Interviewer: The target is a bacterial SnoaL-like domain-containing protein.

Target sequence: MIIDEVADRFFAAIESGDTDALLALYAPDAVIWHNEDGTEQTVEQNLRVLRWLTRTVADLEYRDVRRIVHDGGFVQQHLLTGTLPDGEDLAIPAGLFVDVADDHIVRINEYVDSAHLRPLLTTRRTNR

Starting nanobody sequence: QVQLVESGGGLVQPGGSLRLSCAASGFISYLGTINWVRQPPGKGLEWVSGIARIVDVTVYADSVEGRFTIIRDNDKKMVYLQMTSLKTEDTAVYYCAKDEGGGFGDDVDELDHEGQGTQVTVSS

Modelled complex:
Amino acid sequence: MIIDEVADRFFAAIESGDTDALLALYAPDAVIWHNEDGTEQTVEQNLRVLRWLTRTVADLEYRDVRRIVHDGGFVQQHLLTGTLPDGEDLAIPAGLFVDVADDHIVRINEYVDSAHLRPLLTTRRTNR
Amino acid sequence: QVQLVESGGGLVQPGGSLRLSCAASGFISYLGTINWVRQPPGKGLEWVSGIARIVDVTVYADSVEGRFTIIRDNDKKMVYLQMTSLKTEDTAVYYCAKDEGGGFGDDVDELDHEGQGTQVTVSS
């Protein structure tokens, strides 16, 4: 599998909410880092976040994709769009540095401005 | 690994006030939330309140809205639950719990809590 195909499968799995495919694409000891966290997620921690994201946002789509493939992985910028439960539009510009080894993602460094996340974080709370 | 340690419980009279503290060390996703849940005597866990990590979003269960306030202090890595106008129905063990998925108490069984909890008893 070429690196560009690994990338295509990864983002398509997020768009479709296919967590089994995501698990298969990660190396078991992969590390996911976001600039807002200051720490590193395990695969299990990251999949919990992605499952929540895909359940919450309808019609997730990676748009305006610009990707550069290199020998050790790829760099990508994109606009993640979708529809929040209240009908508002989500639009999150992001940049990623992704390391790939043996057809598996071994590291993601993702940069995002938290201001773009606010609509996602302020969307509904189901009271109980 | 996140460690969530609760404190501040006690015995108060109805109408009284109490402030619970949660020391939250370690990792919480930037999409994650910190929540208070409680277990009344002989009952299961119920969600009380939650606060987002990186923005000023707070949510409350209907039963406590207007009486309880959740507060975050990022510098001290603390989350508080300020309780006022306490009722006997508020008697419970209170737990601090994280949700790495960004939801506020959508499923109390998926919330991660590691502490022993702190007992709040409201009685005359």

Every structure and outcome here reflects how a computational model sees the interface, and none is a laboratory measurement.

What happens with I28L and Y30F, in the binder's CDR1, numbering straight along each chain?

Designer: Predicted binding is about unchanged, so the starting design remains the reference, the best so far. Leucine at 28 only grazes target D37, as isoleucine does. F30 keeps tyrosine's packing against target H34, E36, D37 and L117 but loses a backbone hydrogen bond to D37, at no evident net cost.

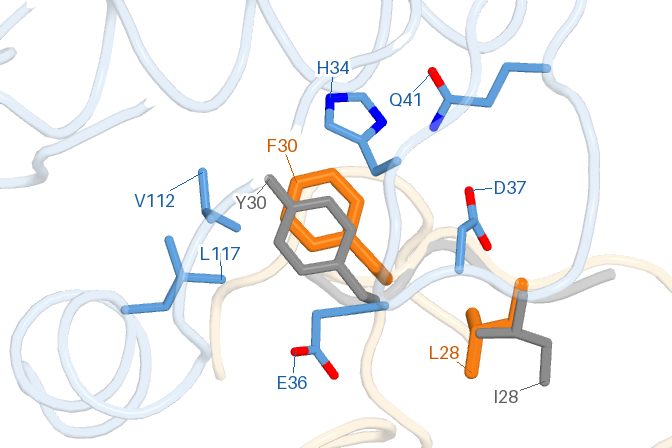
I28L and Y30F, with old side chains gray, new ones orange, and target residues including H34, E36, D37 and L117 blue. The close-ups each come from a single predicted structure, whose polar contacts are dashed; a bond that most other predictions lack is treated as absent in the text.

Interviewer: What about E100W, in CDR3?

Designer: The calculation has no real preference, and E100 stays. The glutamate brushes target R48 and V49, while tryptophan rests against Q45 and R48. A larger side chain can add contact without improving the design.

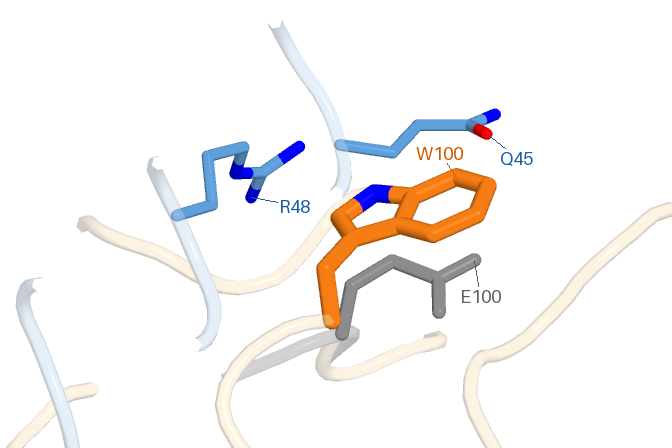
E100W beside target Q45 and R48.

Interviewer: How does S29L fare in CDR1?

Designer: It is predicted to diminish binding and is dropped. Serine lightly touches target D37, Q41 and V49. With leucine, the binder cannot be placed reliably, so crowding by the bulkier side chain is only a possible explanation.

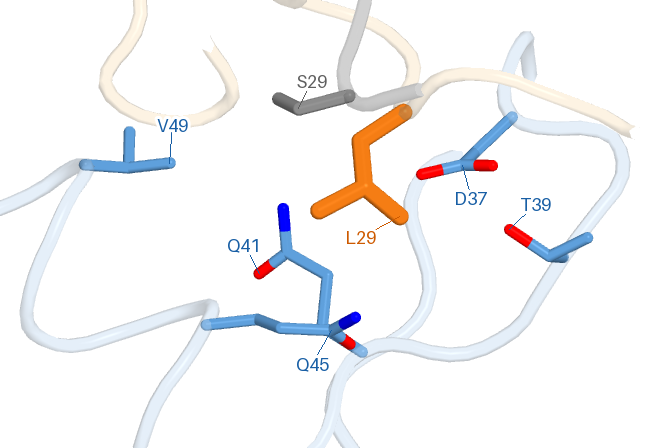
S29L with target D37, T39, Q41, Q45 and V49.

Interviewer: And E110D, in CDR3?

Designer: Modelled binding holds steady, and E110 stays. Both acids only skim target R48 and R55, so shortening the side chain seems to have little to disturb.

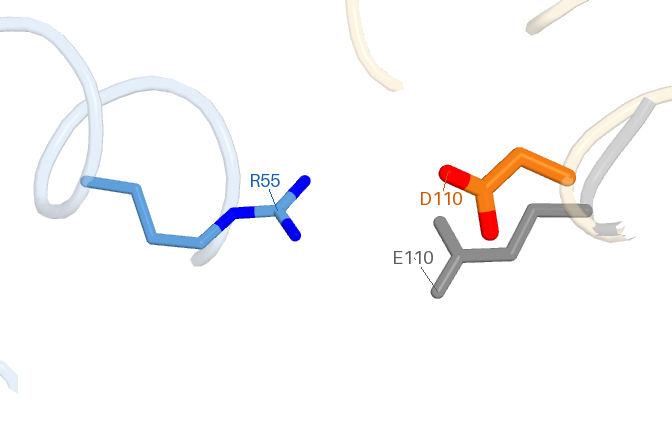
E110D beside target R55.

Interviewer: What if Y30A removes the aromatic ring altogether?

Designer: That is also about neutral in the calculation, and Y30 stays. Alanine keeps the packing on target E36 and the backbone bond to D37 but gives up packing against H34, D37 and L117. Binder R53 now leans on D37, which may compensate. The ring appears less essential than its contacts suggest.

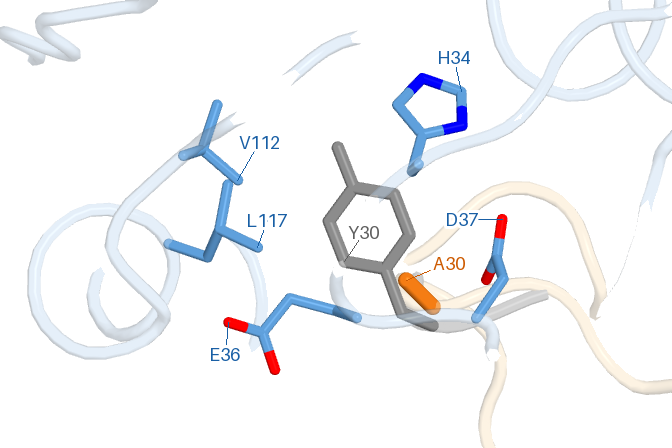
Y30A with target H34, E36, D37, V112 and L117.

Interviewer: What does G101L do in CDR3?

Designer: It leaves predicted binding much the same and is not adopted in this trial. Glycine's backbone hydrogen bond to target W52 gives way to leucine packing on R48. The exchange brings no net gain, even with some added packing from CDR2.

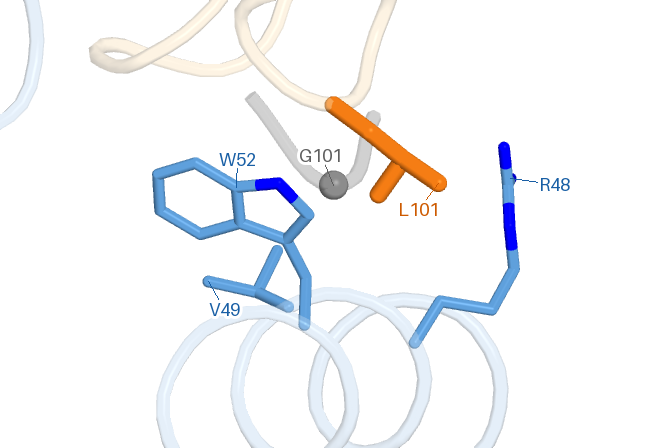
G101L with target R48, V49 and W52.

Interviewer: How about I28F together with V55E, in CDR2?

Designer: The pair is predicted to boost binding and becomes the reference. Where isoleucine grazes target D37, F28 lies against Q41 and Q45 and makes a backbone hydrogen bond to Q41. E55 keeps valine's contact with target L121 and replaces its packing on R118 with a salt bridge. Both a broad ring against glutamines and an acid beside arginine make chemical sense, but the trial cannot divide the credit.

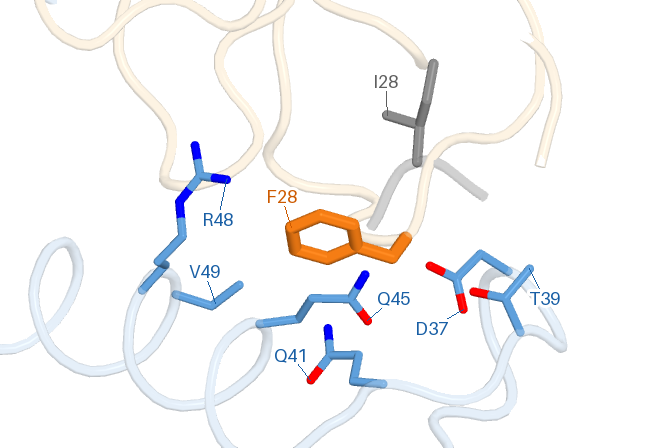
I28F with target residues including D37, Q41 and Q45.

Interviewer: What comes of A52L, in CDR2?

Designer: Predicted binding hardly moves, so A52 stays. Leucine presses on target L121, which alanine scarcely reaches. Binder Y30 also gains L121 while leaving H34 and D37, and binder E55 loses L121. The packing seems merely redistributed.

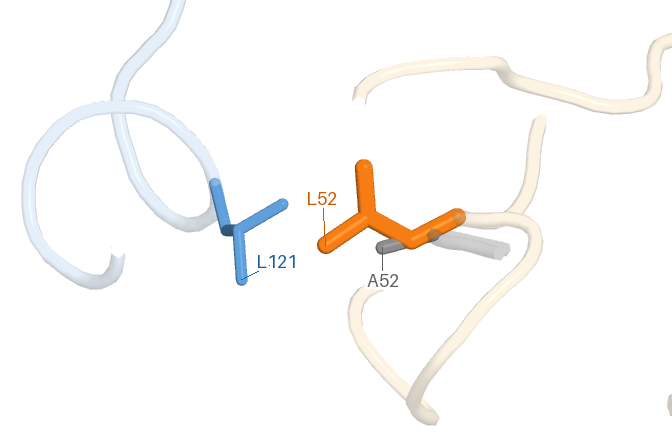
A52L beside target L121.

Interviewer: And G101L on the current reference?

Designer: This time it is favored by the calculation and kept. Glycine only skims target R48, V49 and W52, whereas leucine settles against the hydrophobic V49 and W52 and makes a backbone hydrogen bond to W52. Binder G102 loses its own bond to W52, and binder D112 its salt bridge to R48. The substitutions at 28 and 55 may have changed how this loop meets the target.

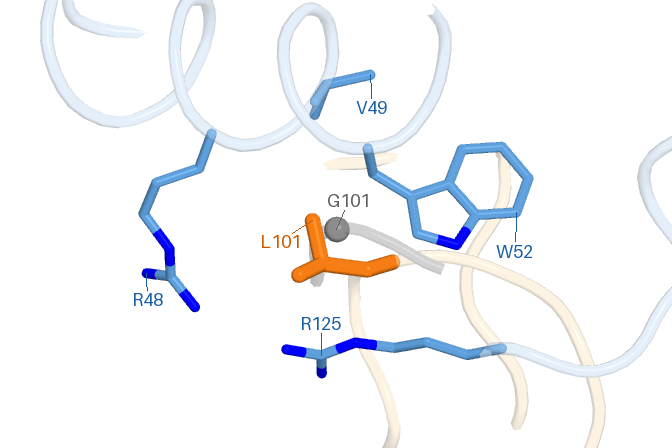
G101L with target R48, V49, W52 and R125.

Interviewer: What does I54D do in CDR2?

Designer: It is predicted to diminish binding sharply, so I54 stays. Isoleucine sits against target L121, while the aspartate variant yields no trustworthy arrangement of the complex. A likely reason is that a charge beside leucine would have to shed water without gaining a polar partner.

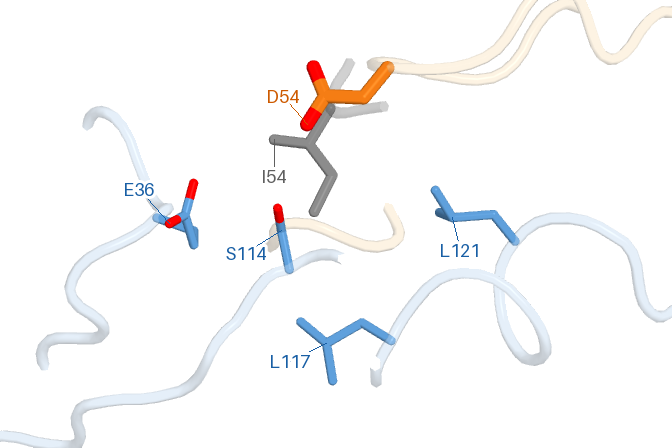
I54D with target E36, S114, L117 and L121.

Interviewer: And R53T, next door?

Designer: The calculation disfavors it, and R53 stays. Arginine forms a salt bridge with target D37, while threonine makes no lasting contact. It presumably lacks both the reach and the charge to engage that acid.

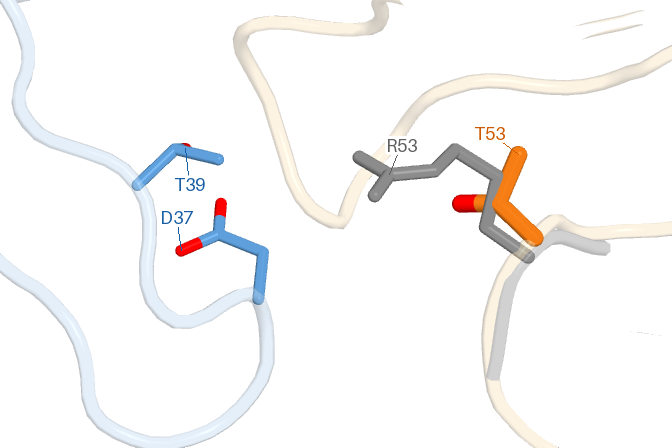
R53T with target D37 and T39.

Interviewer: How does G105T fare in CDR3?

Designer: It is predicted to boost binding and joins the reference. Glycine has no stable contact, but threonine rests on target R125, and binder F104 gains backbone-to-backbone hydrogen bonds with T123 and R125. Threonine suits extended backbones, which may encourage that pairing. The gain comes even though binder L101 loses its V49 packing and its bond to W52.

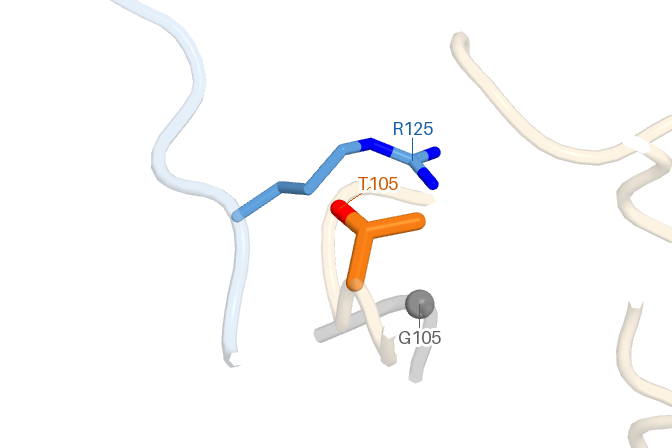
G105T beside target R125.

Interviewer: What about A52S in CDR2 with D106E in CDR3?

Designer: The calculation favors the pair, and both carry forward. Neither alanine nor serine at 52 holds a target contact, and E106 keeps aspartate's salt bridge to target R124. Elsewhere, binder E55 gains a backbone hydrogen bond to R118 and binder V59 meets R124, while L101 leaves R125. Glutamate's extra reach might help, but neither substitution is tested alone.

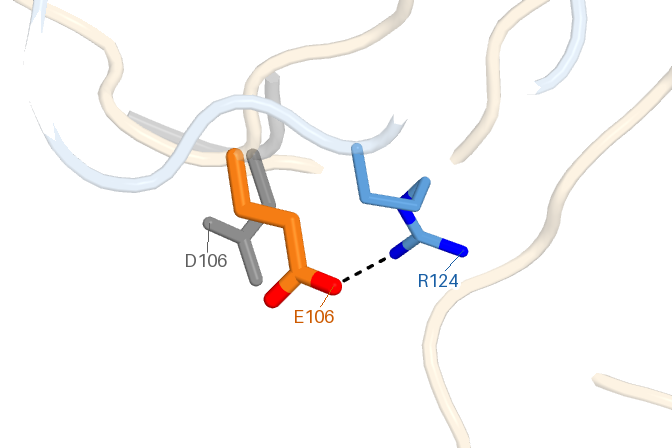
D106E beside target R124.

Interviewer: What happens with F27E, in CDR1?

Designer: Binding is predicted to diminish, so F27 stays. Phenylalanine only brushes target T39, and glutamate finds no partner. Its neighbor F28, however, loses its hold on target Q41 and Q45, and new CDR3 contacts do not make up the difference. F27 may help by supporting the loop's shape.

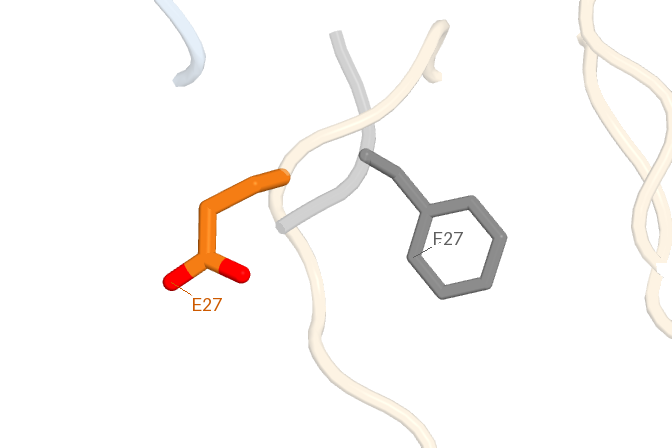
F27E, with no target residue near enough to be drawn.

Interviewer: And F28N combined with E55A?

Designer: They are strongly disfavored by the calculation and discarded. N28 keeps the backbone bond to target Q41 and the packing on Q45, but loses a bond to T39 and packing against Q41 and R48. E55 packs against target S114, R118 and L121, with hydrogen bonds to S114 and R118 and its salt bridge, whereas alanine just grazes R118 and L121. Either loss could dominate.

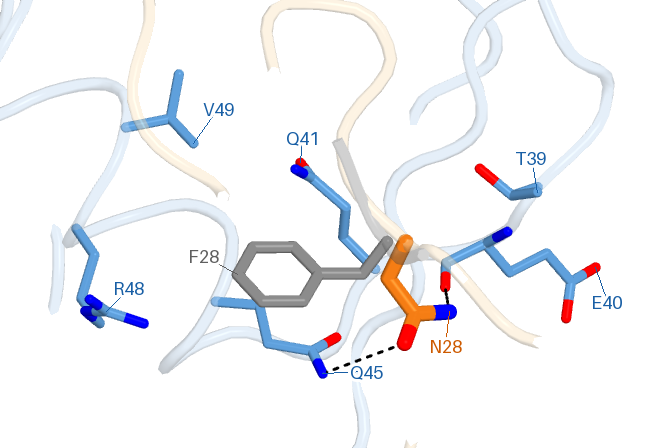
F28N with target residues including T39, Q41, Q45 and R48.

Interviewer: What does T33S do, at the end of CDR1?

Designer: It is predicted to boost binding and enters the reference. Neither residue has a lasting target contact, so the effect appears indirect. Binder L31 gains packing on target L120, and G103 pairs with the L120 backbone, while binder V59 leaves R124 and G102 loses a bond to W52. The contacts do not show how removing a methyl group brings this about.

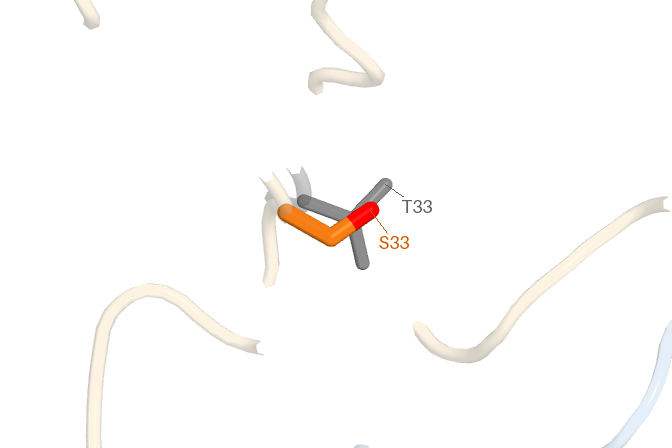
T33S, with no target residue near enough to be drawn.

Interviewer: How about G102S, in CDR3?

Designer: The calculation heavily disfavors it, and G102 stays. Serine keeps the backbone bond to target R125 and adds W52 packing and a hydrogen bond to the L120 backbone. Binder D99 and E110 gain contacts with target R128, but E110 loses its salt bridge to R125, and L31 leaves L120. These exchanges do not clearly explain so large a drop. The loop may need a backbone shape that glycine adopts more easily.

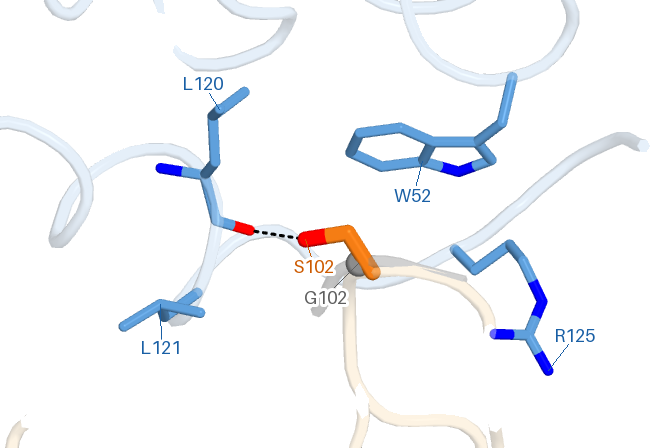
G102S with target W52, L120, L121 and R125.

Interviewer: Which design comes out best overall?

Designer: The one carrying I28F, T33S, A52S, V55E, G101L, G105T and D106E. It is strongly favored over the start, and its interface is predicted with confidence.

Final sequence: QVQLVESGGGLVQPGGSLRLSCAASGFFSYLGSINWVRQPPGKGLEWVSGISRIEDVTVYADSVEGRFTIIRDNDKKMVYLQMTSLKTEDTAVYYCAKDELGGFTEDVDELDHEGQGTQVTVSS

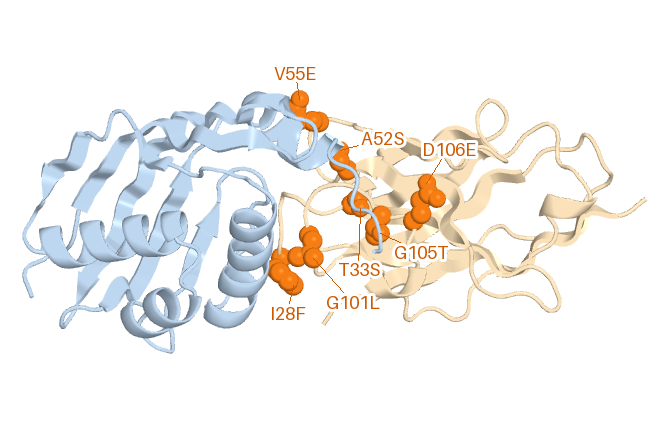
The final complex, with the target pale blue, the binder pale orange, and side chains that differ from the start as orange spheres.

Interviewer: So what does this target want from a binder?

Designer: The predictions favor hydrophobic packing flanked by acids that meet the target's arginines. On the target helix, binder L31 and I54 cover L120 and L121, V57 meets T122, and E55 pairs with R118. Aromatic F28 lies against target Q41 and Q45, though its benefit is only seen together with E55. Leucine at 101 rests on target R48 and W52, with a value that depends on the surrounding sequence.

They also favor a CDR3 whose backbone, from G102 to F104, bonds to target L120, T123 and R125. Threonine at 105 packs against R125, and the binder's acids D99, E106 and E110 pair with target R124 or R125. In supporting roles, the predictions prefer phenylalanine at 27, small serines at 29 and 33, and arginine at 53, although its salt bridge is absent from the final model. Position 30 tolerates smaller side chains, at least in the starting design.

The calculations argue against acids at 27 or 54, leucine at 29, threonine at 53, serine in place of G102, and trimming F28 and E55 together. Extra contact alone, as with tryptophan at 100 or leucine at 52, is not enough to boost predicted binding.